Mutating a minibinder against acyl-CoA thioesterase

The target is an acyl-CoA thioesterase from Alphaproteobacteria.

Target sequence: MSEPFIHEIKVTWGDCDPAQIVYTGRIPNFCLDAINAFVDHHLGGGWFVQEMDNDMGMPFVSMALDFRAPVTPRHPLRCEVVPTRLGNTSITFRVTGRQDGKLNFEGTFTEVFVQASTFTKNPPPDHVRAVLEPLVRD

Starting binder: GAFRITIPIRFRFRGHSYTLLVIIERDEDGDHQRLTIRPRNDDPDDDRVLRFDKDSPLRELWDFILDFAHEFFRRFR

This is the structural model for those sequences.
């Protein structure tokens, strides 16, 4: 069926605290960037394109993020993004970060679908659901 | 040691009151640190959608929460 989507992030010195590891506050933003890359790849444009050209917003509403090992600039950060639930108006992603095969973090991120022009919750268009539904793995 | 702290952040947005929960946890051995940010009502099918990410009108609150969590985890890493 589908292979896992991987988004690779170049971690730089500017992402790090004085102990030379990535600021924890950067990790949620890396995850959101990876999810946006997933959307770009599967839907033909990231969040900006979906909102501006297709009137579909996907605002973030919640996350839970488990930190297992520090992220450092020594290796690329490989973020696996998998939708784990597709509801009527919502989608939950699992994002797993690894460097050099070692698990750095794992998180779940829930977004809702809205009609961007009105900012009201709305099921995704049928063609979007048709793309996303076969990708769901729990 | 192990801890779990829950910080409710209450605010008003577009005439409605919201509560976000920022939950910071660490297990006894320090091997597992967890950050949860969610509304008090976390049913994603609820009609009252709140956008609170880095690209939203609430982005400053998002950035504040992340900075706060970073300082907390820095002390326990």
């Amino acid at each position: 069926m589908s292979e896992p989507f991987i988004h690779e992030i170049k971690v730089t010195w500017g992402d790090c605290d004085p102990a030379q590891i990535v600021y924890t506050g950067r990790i949620p933003n890396f995850c959101l960037d990876a999810i946006n890359a997933f959307v770009d790849h599967h839907l033909g444009g990231g969040w900006f394109v979906q909102e501006m050209d297709n009137d579909m917003g996907m605002p973030f509403v919640s996350m839970a993020l488990d930190f297992r090992a520090p992220v450092t600039p020594r290796h690329p950060l490989r973020c696996e993004v998998v939708p784990t639930r597709l509801g009527n108006t919502s989608i939950t992603f699992r994002v797993t970060g690894r460097q050099d095969g070692k698990l750095n973090f794992e998180g779940t991120f829930t977004e809702v679908f809205v009609q961007a022009s009105t900012f009201t919750k709305n099921p995704p268009p049928d063609h979007v659901r048709a793309v996303l539904e076969p990708l769901v793995r729990d | 040691g192990a801890f779990r702290i829950t910080i409710p952040i209450r605010f008003r947005f577009r005439g409605h009151s919201y509560t976000l929960l920022v939950i910071i946890e660490r297990d006894e051995d320090g091997d597992h640190q967890r950050l949860t940010i969610r509304p008090r009502n976390d049913d994603p099918d609820d009609d009252r959608v709140l956008r609170f990410d880095k690209d939203s009108p609430l982005r400053e609150l998002w950035d504040f929460i992340l900075d706060f969590a970073h300082e907390f985890f820095r002390r326990f890493r």

All structures and binding outcomes here are computed predictions, and none has been checked by experiment.

Q: Binder R51, in a loop, forms a salt bridge with target E51 and rests against target P59. Is predicted binding enhanced by R51→V?

A: No, it is essentially unaltered, and the starting binder remains the parent, the design being mutated. Valine touches target P59, V61, V112 and F119, so hydrophobic contact may offset the lost salt bridge.

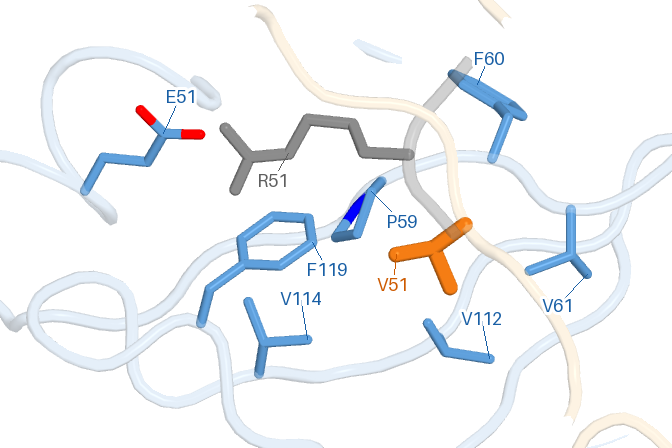
R51→V near target E51, P59, V61 and F119, with the old side chain gray, the new one orange and target residues blue. Only one of the repeated predictions is pictured each time, with dashes for its possible hydrogen bonds; the text follows the consensus of the predictions, so the two can differ.

Q: On binder strand 3, R34 lies against target D66 and forms a salt bridge with it. Which is predicted to bind more tightly, R34→H or the parent?

A: Neither; they look equivalent, and the parent stays. Histidine loses the salt bridge but touches target A64, L65 and D66 and hydrogen bonds to the L65 backbone, apparently an even trade.

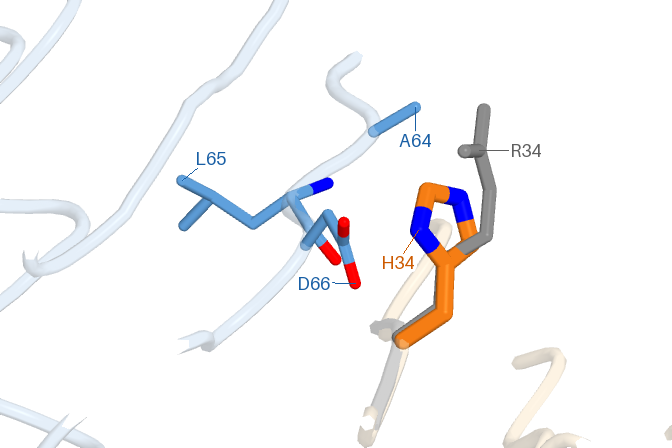
R34→H beside target A64, L65 and D66.

Q: Binder I37 meets target M63 through a backbone hydrogen bond and packing. Binder P39 grazes target V61 and S62, and binder P44 grazes target K121. Is I37→L + P39→D + P44→L expected to weaken or strengthen the grip?

A: Weaken it, so the parent stays. The design has no reliable modelled pose, and contacts cannot show which mutation is responsible.

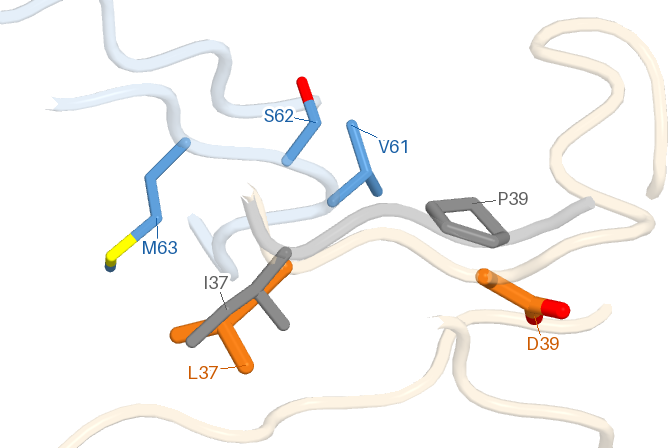
I37→L and P39→D with target V61, S62 and M63.

Q: Binder R75, in the C-terminal loop, has no stable contact with the target. Does R75→F enhance predicted binding?

A: Yes, and this design becomes the parent. Phenylalanine finds no lasting partner in this model either, while binder F52 and D53 lose packing against target F60. The contacts do not explain the gain.

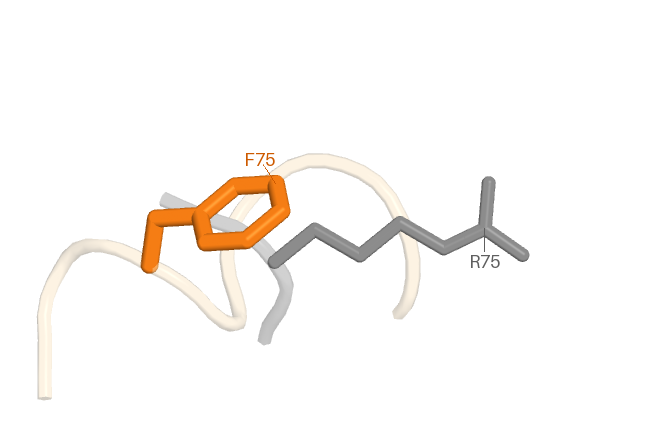
R75→F, with no target residue near enough to draw.

Q: On the binder helix, F73 rests against target T24 and F67, while nearby binder F76 has no consistent contact. Which has the tighter predicted binding, F73→H + F76→L or the parent?

A: The parent does, and it is kept. H73 retains target T24 but loses F67, and binder L76 remains unengaged. The more polar histidine may suit target F67 poorly, though the two mutations are not tested separately.

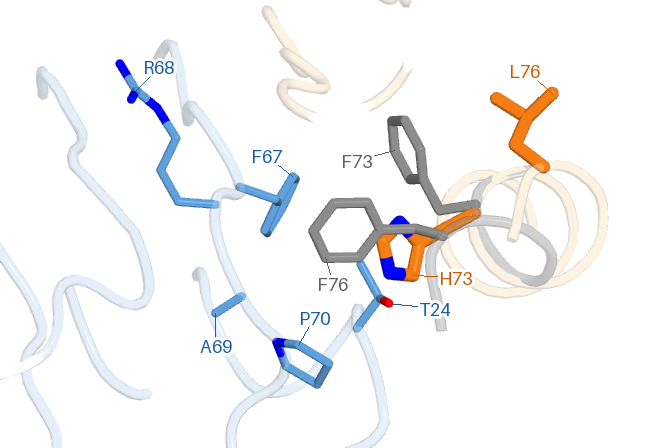
F73→H and F76→L near target T24, F67 and P70.

Q: Binder R34 pairs with target D66, and binder loop residue K54 touches target N29 and forms a salt bridge with target D33. Does R34→A + K54→R weaken or strengthen the modelled grip?

A: It weakens it, and the parent stays. R54 keeps the salt bridge, touches target L32 and hydrogen bonds to the target N29 backbone, whereas A34 only skims the target strand. Lost packing at position 34 is a plausible cause, but K54→R may contribute.

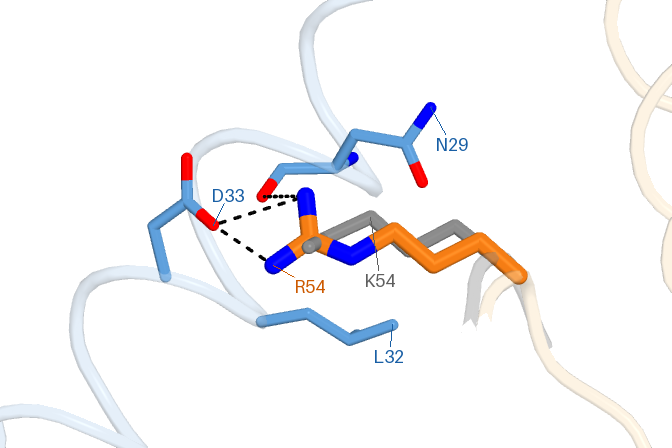
K54→R with target N29, L32 and D33.

Q: Binder I37, on strand 3, holds target M63 with both backbone and side chain. Is predicted binding enhanced by I37→A?

A: No, it is greatly diminished, and the parent stays. Alanine preserves the backbone hydrogen bond but loses the packing. The pose shifts, separating binder L35 from target F67 and binder V49 from target P59 and V114. Hydrophobic bulk against the methionine seems to seat the strand in a way that backbone pairing alone cannot.

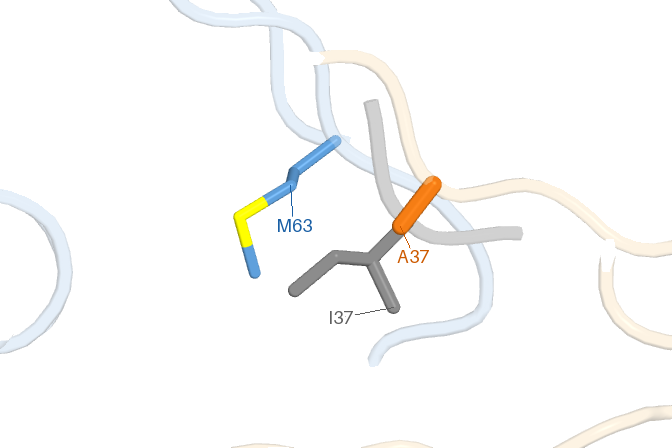
I37→A beside target M63.

Q: Binder Q33 pairs its backbone with target F67, binder R34 forms a salt bridge with target D66, and binder R77 now hydrogen bonds to target T24. Compare Q33→L + R34→F + R77→I with the parent: which is expected to bind more tightly?

A: The parent, by a wide margin, so it is kept. No dependable pose emerges. Replacing these polar side chains with hydrophobic ones may remove useful interactions, but no single mutation can be blamed.

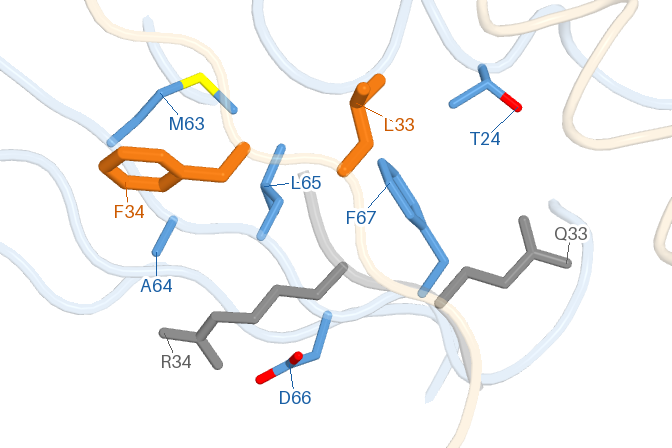
Q33→L and R34→F, overlaid on the parent's pose, near target L65, D66 and F67.

Q: On strand 3, binder Q33 bonds to the backbone of target F67, and binder P39 only brushes target V61 and S62. Does Q33→R + P39→V weaken or strengthen the predicted grip?

A: It strengthens it greatly, making this design the parent. R33 keeps the backbone bond and adds packing against target F67. V39 touches target F60 and forms a backbone hydrogen bond with target V61, while binder D47 and V49 gain backbone bonds to target K121 and F119, respectively. Proline lacks an amide hydrogen, so valine plausibly extends the strand pairing, although the credit belongs to the two mutations together.

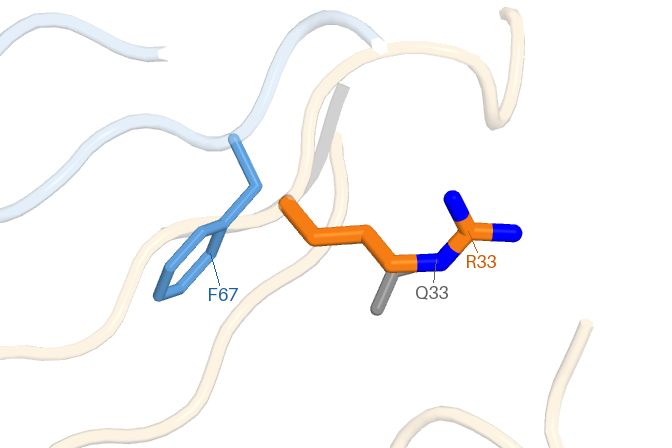
Q33→R beside target F67.

Q: Binder loop residue R48 hydrogen bonds to the backbone of target T118, and binder helix residue L66 covers target G25 and P28. Is computed binding enhanced by R48→L + L66→S?

A: No, it is greatly diminished, and the parent stays. L48 trades its hydrogen bond for contact with target F119, and S66 scarcely reaches target G25. Small, polar serine probably leaves the target helix poorly covered, though the change at 48 may also cost something.

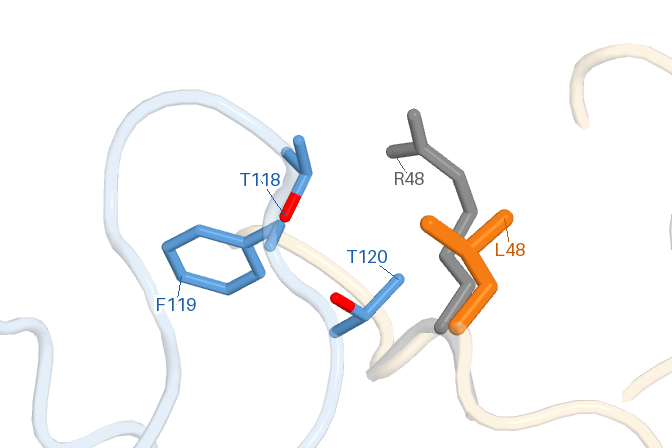
R48→L with target T118, F119 and T120.

Q: Binder T36, on strand 3, makes only glancing contact with target M63 and A64. Which is predicted to bind more tightly, T36→E or the parent?

A: Neither; they look equivalent, so the parent stays. Glutamate settles against target A64 while binder R38 loses contact with target S62, changes that may cancel.

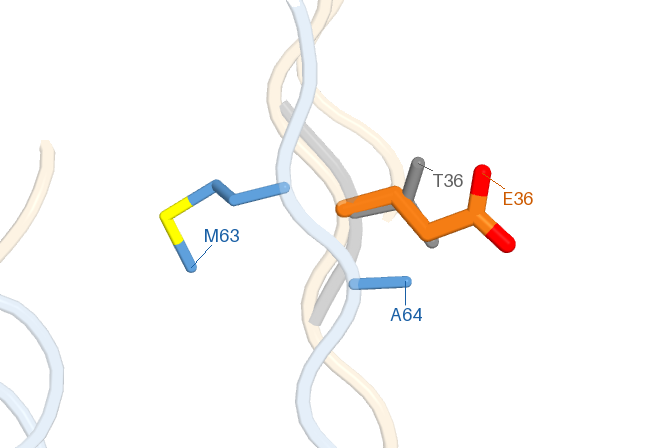
T36→E beside target M63 and A64.

Q: In the binder's long loop, D47 pairs its backbone with target K121, F52 brushes target F60, and K54 meets target N29 and D33. Is D47→G + F52→K + K54→E expected to weaken or strengthen the grip?

A: Weaken it severely, and the parent stays. With no trustworthy pose, reasons are speculative: glycine may loosen the loop, lysine removes a hydrophobic ring, and glutamate could repel target D33.

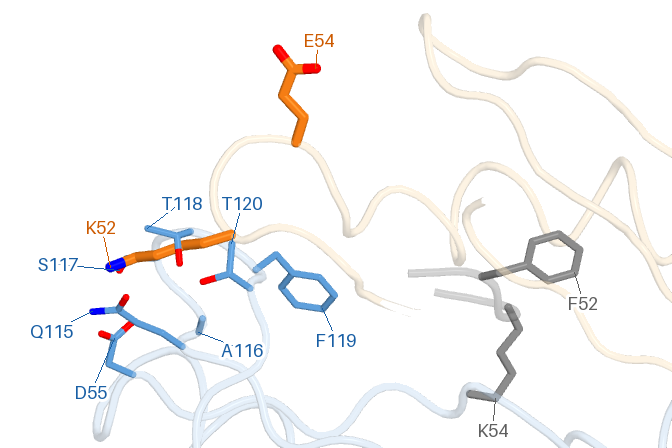
F52→K and K54→E, overlaid on the parent's pose, with target D55 and Q115 through T120.

Q: Binder K54 touches target N29 and forms a salt bridge with target D33. On the binder helix, W62 contacts target P28, L32 and F60 and hydrogen bonds to N29, while F73 contacts target T24 and F67. Is predicted binding enhanced by K54→P + W62→Y + F73→L?

A: Yes, it is enhanced, and this design becomes the parent. P54 rests on target L32, Y62 keeps the hydrogen bond to target N29, and L73 retains target F67. Proline may stiffen the loop, where binder D47 and R51 gain packing against target K121 and P59. The individual effects are unresolved, but this combination evidently manages without the D33 salt bridge.

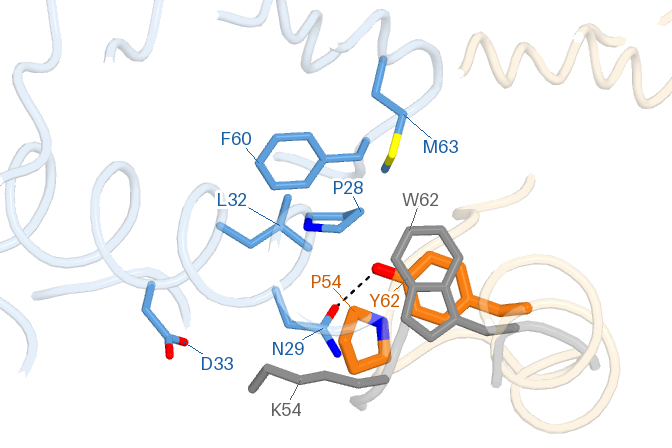
K54→P and W62→Y among target P28, N29, L32, D33 and F60.

Q: Binder A2 has no regular target contact, binder D31 skims target F67, and binder T36 skims target M63 and A64. Which has the tighter modelled binding, A2→G + D31→S + T36→E or the parent?

A: Neither, and the parent is kept. G2 and S31 make no stable contact, and E36 again lies against target A64. These positions appear peripheral.

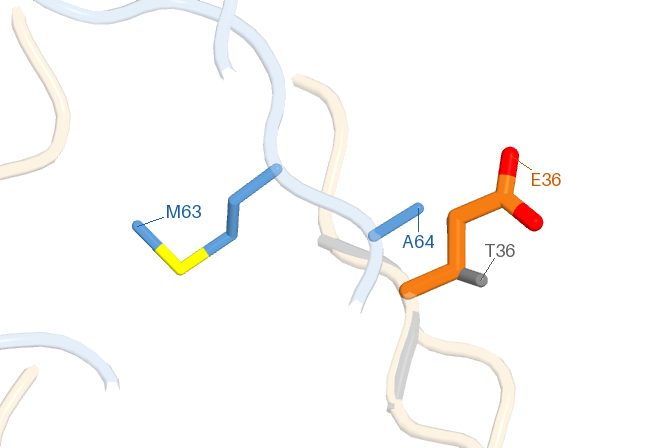
T36→E with target M63 and A64.

Q: Binder D31 lightly touches target F67, as binder T36 does target M63 and A64. Does D31→S + T36→E, with binder A2 unchanged, weaken or strengthen the predicted grip?

A: Neither, the grip is essentially unchanged, and the parent stays. S31 and E36 behave as in the previous design, which suggests that A2→G matters little too.

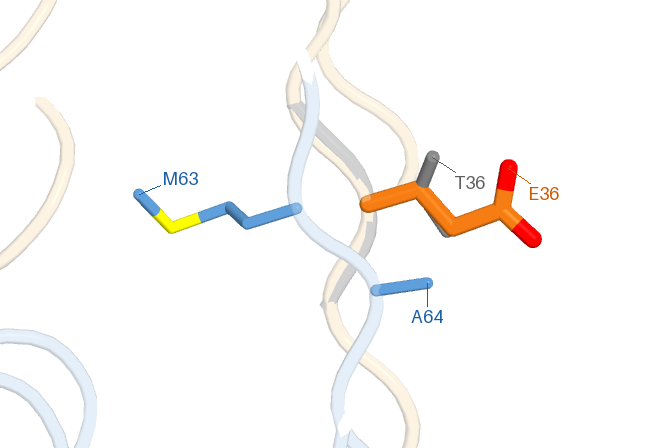
T36→E next to target M63 and A64.

Q: Binder F76, in the C-terminal loop, just reaches target I21. Is predicted binding enhanced by F76→E?

A: No, it is essentially unaltered, and the parent stays. Glutamate makes the same faint contact. Tolerance of such different chemistry suggests that this side chain contributes little to the interface.

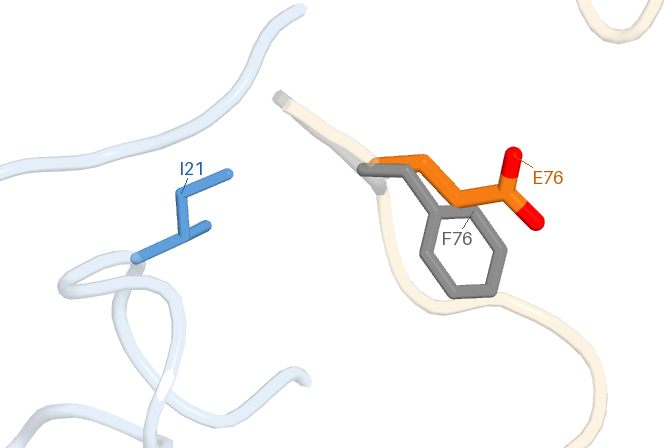
F76→E near target I21.

Q: Binder D53 touches target F60 and hydrogen bonds to its backbone, and binder L66 covers target G25 and P28. In the current parent, binder F75 nestles among target I21, F67, R68, A69 and P70. Which is expected to bind more tightly, D53→N + L66→M + F75→L or the parent?

A: The parent, which is kept. N53 still touches target F60 but loses the hydrogen bond, M66 preserves the helix contacts, and L75 has no persistent partner. Losing the aromatic ring, the hydrogen bond or both could explain the decline.

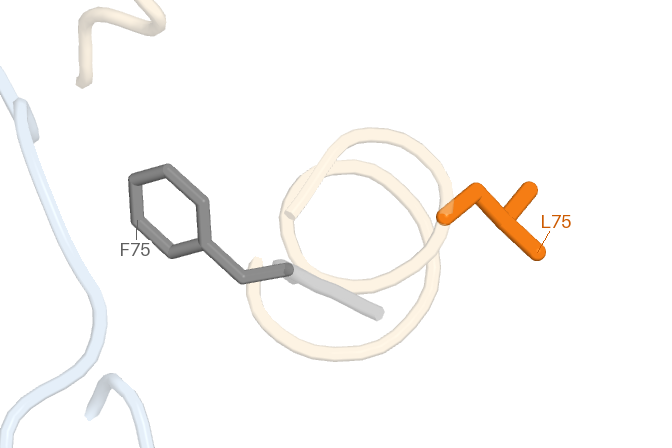
F75→L, with the parent overlaid on the new pose and no target residue near enough to draw.

Q: Binder R33 and V39 lie against target F67 and V61, respectively, and pair with their backbones. Binder R77 touches target A19 and hydrogen bonds to its backbone. Does R33→I + V39→W + R77→L weaken or strengthen the computed grip?

A: It weakens it greatly, and the parent stays. I33 keeps only its backbone bond, W39 loses its pairing and merely grazes target V61, and L77 leaves target A19. Tryptophan may be too bulky for the paired strand, though the other losses could matter as much.

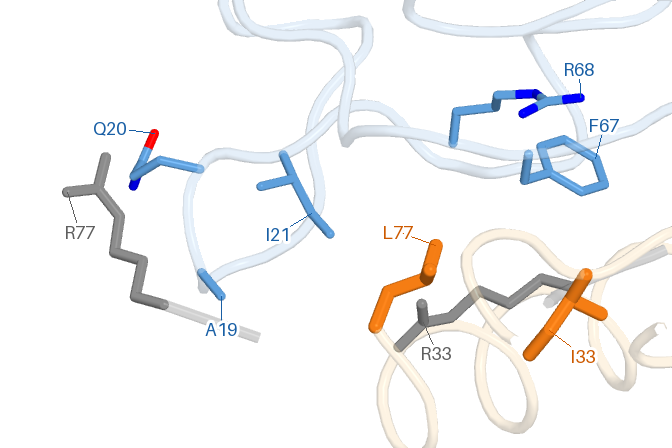
R33→I and R77→L with target A19, I21, F67 and R68.

The best design carries Q33→R + P39→V + K54→P + W62→Y + F73→L + R75→F. It has a confidently modelled interface and is predicted to bind far better than the starting binder.

Final binder: GAFRITIPIRFRFRGHSYTLLVIIERDEDGDHRRLTIRVRNDDPDDDRVLRFDPDSPLRELYDFILDFAHEFLRFFR

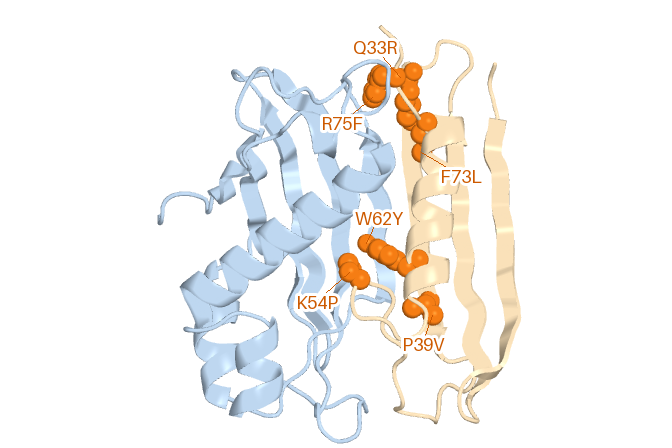
The whole final complex, with the target pale blue, the binder pale orange and side chains that differ from the start as orange spheres.

The predictions favor a binder strand, positions 33 to 39, whose backbone pairs with target V61, M63, L65 and F67. The clearest side-chain requirement is hydrophobic bulk at binder 37, where isoleucine meets target M63. Arginine at 33 and valine at 39 are favored together, and position 34 accepts arginine or histidine against target D66. The binder loop adds backbone bonds from D47, V49 and F52 to target K121, F119 and F60.

Elsewhere on the binder, the predictions favor phenylalanine at 75. On evidence from combined mutations, they also favor a hydrophobic residue at 66 over target G25 and P28, another at 73 against target F67, an aromatic hydrogen bond partner for target N29 at 62, and proline at 54 beside target L32. Binder positions 2, 31, 36, 51 and 76 tolerate the substitutions tried without gain. The models argue against alanine at 37 and, less certainly, against alanine at 34, aspartate or tryptophan at 39, glutamate at 54, and polar residues at 66 or 73.